Target, a DUF4164 family protein from Rhodospirillaceae: MIDVKRSADGRRTQEDDMAGQRVDEALEVLGQAISRLETAVAARADRLTRDEADSEARQQDVSALRDEYAALRGDYTQLRDVVEQVDGRLDGTVARLRALLDLEG

Starting design, a 69-residue minibinder: SSPEEKDREEAKAKISEAQEILKNAQAAEERIEEILKQDDTEETKKELASILEELEGYKKKIRSLAAQV

Predicted structure:
């Protein structure tokens, strides 16, 4: 019986060589399936690693922009505080001088 | 340079300008106190009036700077 490959019922034949060939073929198919699965798992792991690196880069860009905005806002707050302090001090000194010079209008 | 860096440089320049006006106002106050130790004469009154004009100039400058904030 040379056609055991072609018959599903052939695996019930009593030839030991044909049974051994079917076991070897099954192990080869299983090995190939395992190899394909390992390749697919590795490919997915590589994609996830690249996606994580891309996400980290974007988050670092956002964090840098946020820090720069906070620094700029701090600078403008400081400017406002200094301007208010100087304006108040000048108003007081001008008022004092006007009083000393009797220039109140 | 980036627009954010330019904005930060402009803010720092304005802060430095405001701080310079403060320094000049403080120096003017010290000059006033020195003049007040002298006799009250027409000459000391003219000096004080000149300082007043100087301070009015600083006041205009700081208010112009405040309008930009």
């Amino acid at each position: 019986m040379i056609d055991v490959k072609r018959s599903a019922d052939g695996r019930r034949t009593q030839e030991d060589d044909m049974a051994g060939q079917r076991v070897d073929e099954a192990l080869e198919v299983l090995g190939q399936a395992i190899s394909r699965l390992e390749t697919a798992v590795a490919a997915r792991a590589d994609r996830l690693t690249r996606d994580e690196a891309d996400s980290e880069a974007r988050q670092q860009d956002v964090s840098a922009l946020r820090d720069e905005y906070a620094a700029l806002r701090g600078d403008y707050t400081q400017l406002r505080d200094v301007v208010e302090q100087v304006d108040g001090r000048l108003d007081g000194t001008v008022a004092r001088l006007r009083a000393l010079l009797d220039l109140e209008g | 340079s980036s627009p954010e860096e330019k904005d930060r440089e402009e803010a720092k320049a304005k802060i430095s300008e405001a701080q310079e006006i403060l320094k000049n106002a403080q120096a003017a106050e010290e000059r006033i106190e020195e003049i007040l130790k002298q006799d009250d004469t027409e000459e000391t009154k003219k000096e004080l009036a000149s300082i007043l004009e100087e301070l009015e100039g600083y006041k205009k400058k700081i208010r112009s700077l405040a309008a930009q904030v």

The site is a helical stretch of the target running from about E68 to L103. A hydrophobic stripe, including L72, L79, V86, L90 and L97, is bordered by charged residues such as D75, R89 and R98. The binder lays two helices along it.

All structures are computed and every mutation is judged by a model's score for the interface, with nothing measured. Each step is compared with the baseline, the best design up to that point.

## Step 1: L22Y

L22Y, in binder helix 1, leaves the score about level, so the baseline stays. The leucine packs against target V86. Tyrosine keeps that contact, reaches target Q85 and hydrogen-bonds to R89. The position has room for a ring, but the extra contacts bring no predicted benefit.

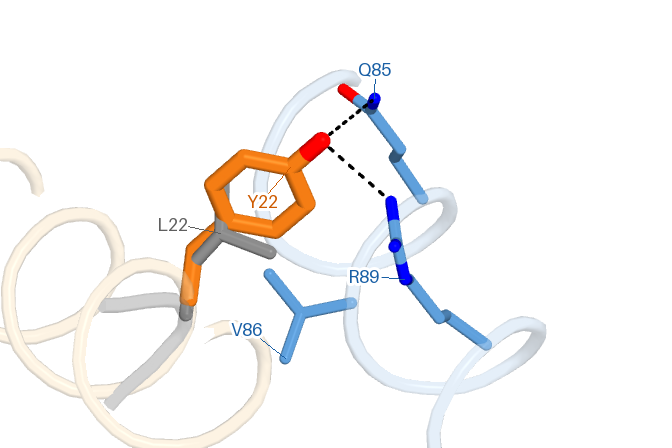
L22Y beside target Q85, V86 and R89, with the old side chain gray, the new one orange and target residues blue. In every panel, a dashed line is a polar contact in that particular model; the text follows the consensus of the predictions, so the two can differ.

## Step 2: S2K, A18Y, I62L

Together, S2K, A18Y and I62L are inferior by the score and are dropped. Binder position 2, in a loop, has no lasting target contact either way. In helix 1, A18 touches only target V82, whereas tyrosine spreads over L79, V82 and V83. In helix 2, residue 62 keeps target V86 but trades V83 and D87 for L90.

Meanwhile, binder A11 loses target Y76, and binder K14 and V69 lose L79. The bulky ring may wedge this end of the interface apart, though the mutations cannot be judged separately here.

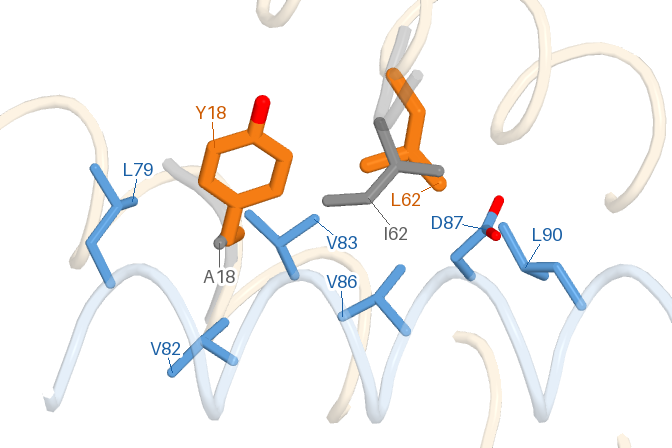
A18Y and I62L with target L79, V82, V83, V86, D87 and L90.

## Step 3: A11I

By the score, A11I is superior, and it enters the baseline. This helix 1 alanine reaches only target Y76, while isoleucine contacts L72, D75, Y76 and L79. Binder V69 also picks up target Y76. The larger hydrophobic side chain probably fills space that alanine leaves empty among the target's leucines and tyrosine.

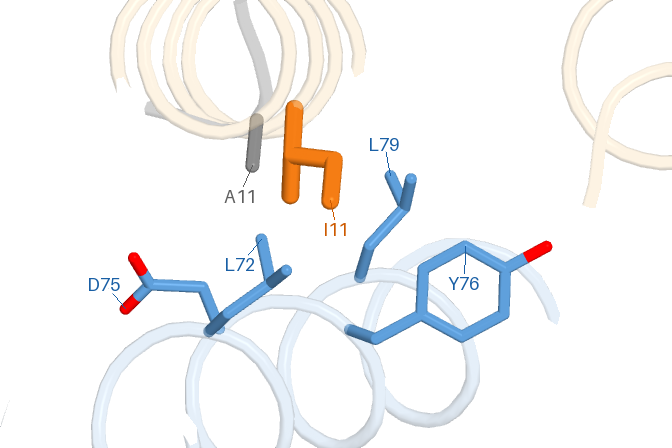
A11I among target L72, D75, Y76 and L79.

## Step 4: L22Y, L52F, K59W

Combining L22Y, L52F and K59W gives a design far inferior by the score, which is discarded. The model cannot place it reliably, so its contacts are unknown. In the baseline's helix 2, L52 sits against target V94, L97, R98 and L101, while K59 lies on target L90 and V94 and forms a salt bridge with D91.

L22Y is tolerated alone in step 1, which points toward the other two mutations. Their rings may crowd the interface, and tryptophan cannot keep the salt bridge.

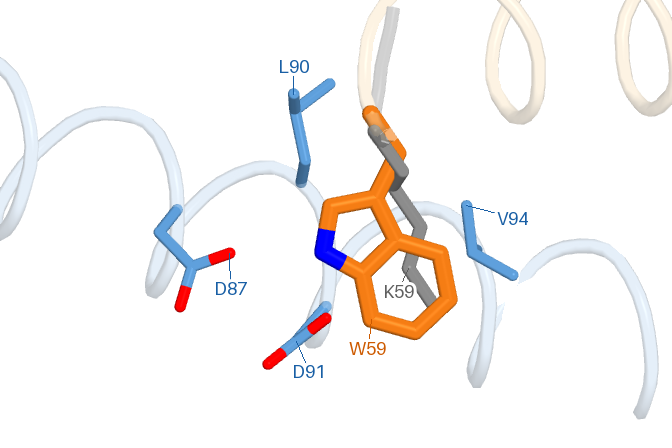
K59W, with the variant laid onto the earlier design's pose, near target D87, L90, D91 and V94.

## Step 5: K45R

K45R makes no real difference to the score and is not kept. The helix 2 lysine only grazes target L101. Arginine rests against it and hydrogen-bonds to its backbone, but this contact at the rim of the site seems to count for little.

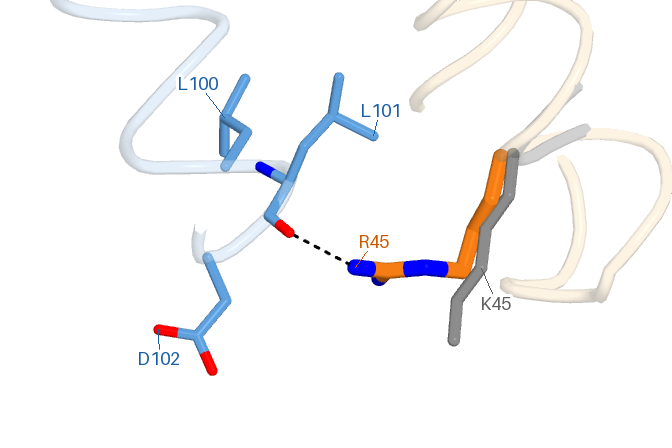
K45R near target L100, L101 and D102.

## Step 6: I15L, A25V, L52M

With I15L, A25V and L52M, the design ties with the baseline, which stands. In helix 1, residue 15 keeps target Q78 and L79 but loses D75, and valine at 25 firms up a marginal contact with target L90. Methionine at 52 holds target L97, R98 and L101 but loses V94. All three swaps preserve hydrophobic character, and small gains and losses may cancel.

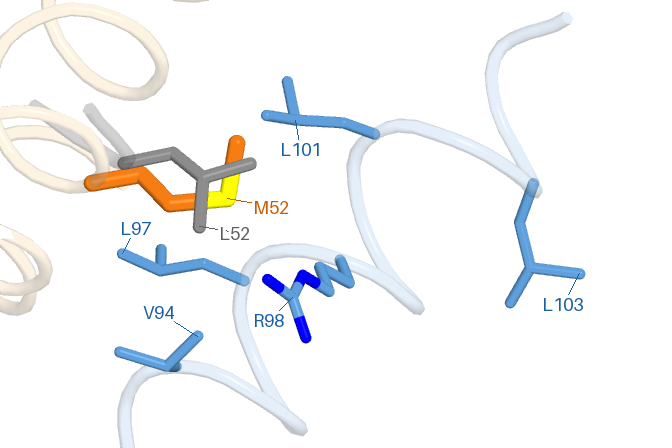
L52M with target V94, L97, R98, L101 and L103.

## Step 7: E4I, Q26M, I62L

The trio E4I, Q26M and I62L proves superior by the score and is carried forward. In helix 1, E4 only brushes target E68, while isoleucine packs against E68 and L72. Methionine at 26 lies along target R89, which glutamine scarcely reaches. Residue 62 keeps target V83, V86 and D87, although binder R63 loses its salt bridges to D87 and D91.

Removing an acid near target E68 and adding nonpolar surface at 4 and 26 could explain the gain, but this step isolates neither.

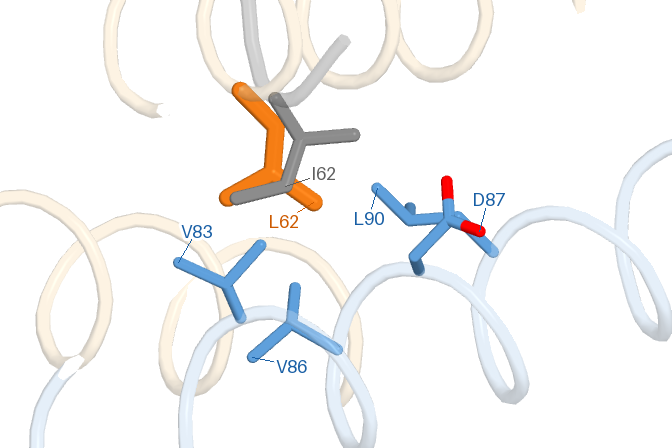
I62L against target V83, V86, D87 and L90.

## Step 8: E33Q, E56R, Y58L

The score is essentially unchanged by E33Q, E56R and Y58L, and none is kept. Glutamine at 33, in helix 1, gives up the salt bridge to target R96. In helix 2, arginine at 56 replaces a salt bridge to target R98 with a close pair of like charges, and leucine at 58 contacts target L90 as tyrosine does. These salt bridges appear dispensable, perhaps because water competes for charges at the edge of an interface.

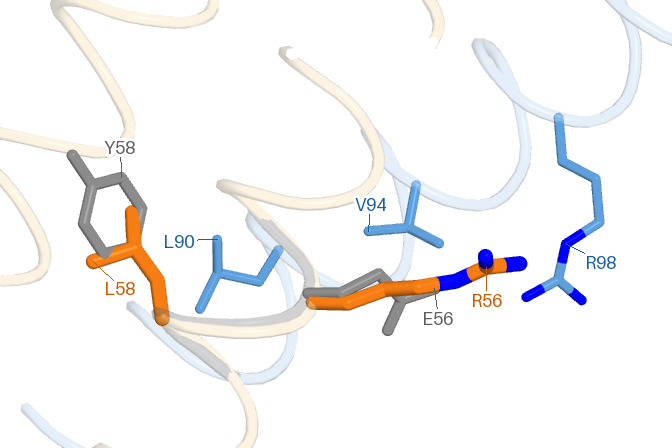
E56R and Y58L with target L90, V94 and R98.

## Step 9: Q19K

Q19K scores on a par with the baseline and is set aside. The helix 1 glutamine skims target Q78 and V82. Lysine lies more fully against V82, presumably through its carbon chain, but gains no charged partner.

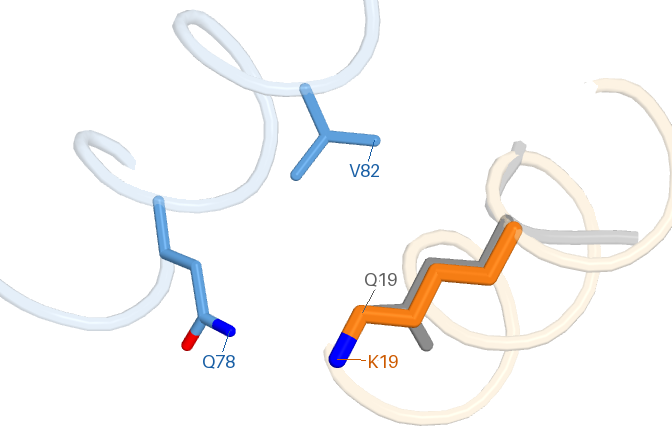
Q19K beside target Q78 and V82.

## Step 10: L62I

Reverting with L62I is neither superior nor inferior by the score, so leucine stays. Both isomers contact target V83, V86 and D87. Binder R63 regains its salt bridges to target D87 and D91, without predicted benefit. This suggests that the gain in step 7 comes from E4I, Q26M or both.

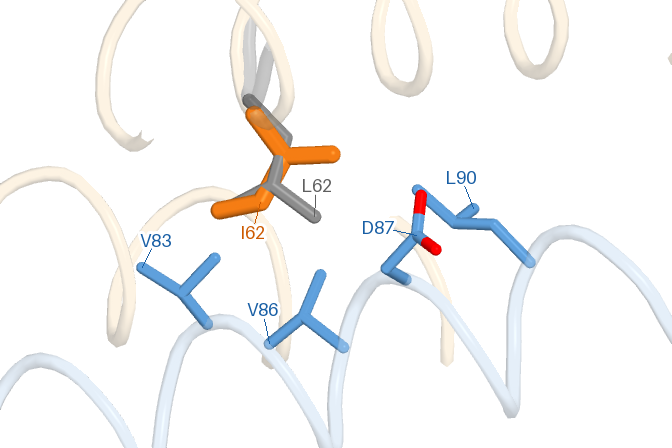
L62I against target V83, V86, D87 and L90.

## Step 11: L22G

L22G comes out superior by the score and joins the baseline. Glycine all but loses the contact leucine makes with target V86, while binder Q19 now packs against target V82 and binder E29 against T93. Removing the side chain may let helix 1 settle differently. However, the larger tyrosine costs nothing in step 1 and glycine usually destabilizes helices, so the contacts do not fully explain this result.

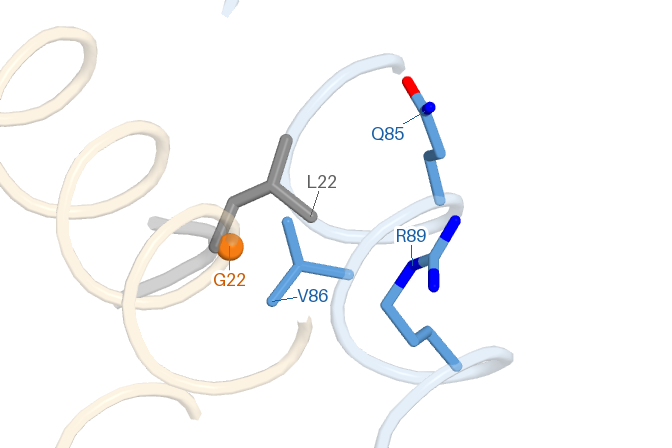
L22G near target Q85, V86 and R89.

## Step 12: D7L, K14L, E53S

D7L, K14L and E53S together hold the score steady, and the baseline remains. In helix 1, the new leucines touch the same target residues as their predecessors, L72 from position 7 and L79 from position 14. Residue 53, in helix 2, has no persistent contact in either form. Hydrophobicity that reaches no new partner seems to add little here.

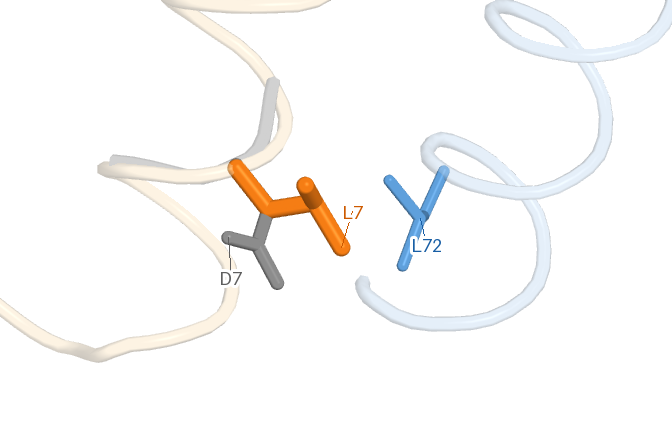
D7L beside target L72.

## Step 13: I15P, E29S, L52I

The variant carrying I15P, E29S and L52I is far inferior by the score and is rejected. It has no dependable modelled arrangement on the target. In the baseline, I15 contacts target Q78 and L79, E29 forms a salt bridge with target R89 and a hydrogen bond with T93, and L52 contacts target V94, L97 and R98.

Proline probably disrupts helix 1, serine is likely too short to replace the glutamate, and isoleucine branches closer to the backbone than leucine. Any of these could contribute.

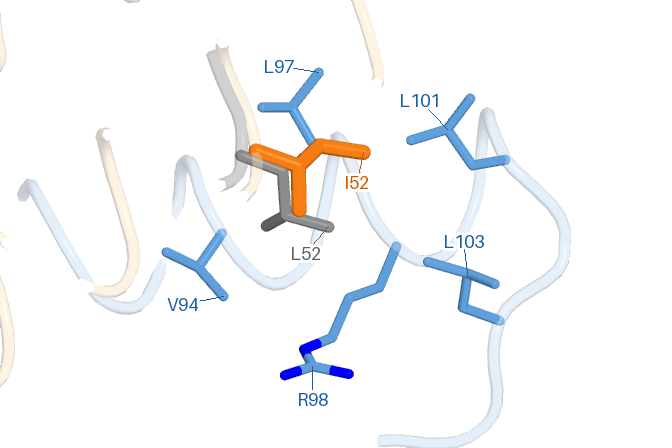
L52I, with the variant laid onto the earlier design's pose, near target V94, L97, R98, L101 and L103.

## Step 14: Q19K

On the current baseline, Q19K again draws level by the score and is left out. Glutamine now packs against target V82 itself, so lysine merely reproduces that contact.

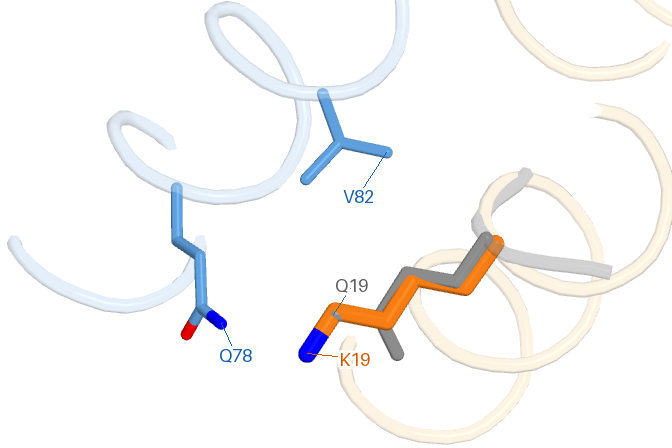
Q19K with target Q78 and V82.

## Step 15: K45R

Repeating K45R produces no clear shift in the score, and lysine is retained. Arginine again makes fuller contact with target L101, this time without the backbone hydrogen bond.

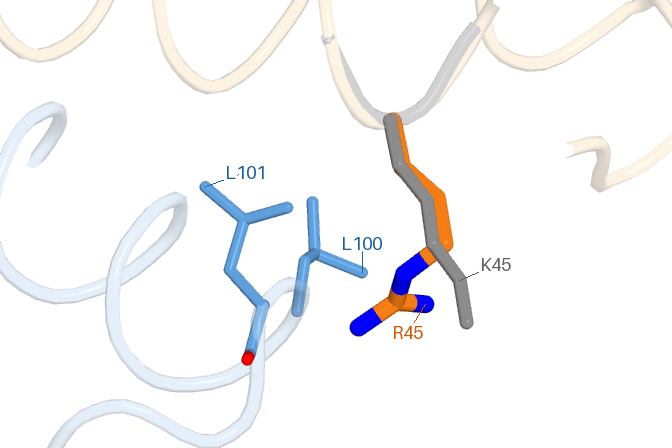
K45R beside target L100 and L101.

## Step 16: Q38G

The score is indifferent to Q38G, so the baseline is unchanged. In this loop between the binder's helices, neither residue stays in contact with the target.

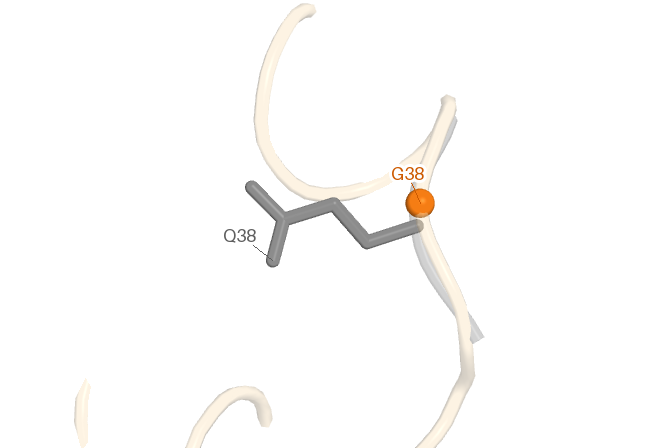
Q38G, with no target residue close enough to be drawn.

## What the predictions favor

The best design, reached in step 11, carries E4I, A11I, L22G, Q26M and I62L. It is far superior to the start by the score, and its interface is predicted with confidence.

Final sequence: SSPIEKDREEIKAKISEAQEIGKNAMAAEERIEEILKQDDTEETKKELASILEELEGYKKKLRSLAAQV

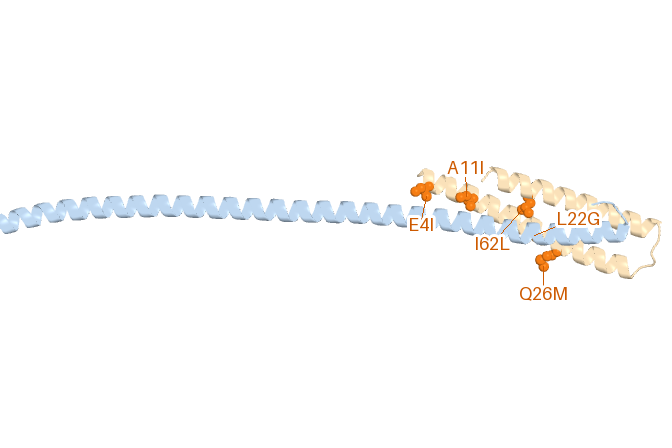
The final complex, with the target pale blue, the binder pale orange and side chains that differ from the start as orange spheres.

The predictions favor aliphatic side chains along the target's hydrophobic stripe. The clearest case is isoleucine at binder position 11, against target Y76 and L79. Nonpolar residues at 4 and 26 are favored as a pair. Binder I15 covers target L79, leucine or isoleucine at 62 covers V83 and V86, and binder I32, L48, L52 and L55 cover the stretch from target L90 to L101. Glycine is preferred at 22, for uncertain reasons.

Among polar contacts, the final design retains binder R8 with target D75, E29 with R89 and T93, and K59 with D91, though none is tested alone. Salt bridges from binder 33, 56 and 63 look optional, and changes at 19, 38 and 45 bring no predicted gain. The predictions argue for avoiding proline within helix 1 and large rings at 18, 52 and 59, with the caveat that each appears only alongside other mutations.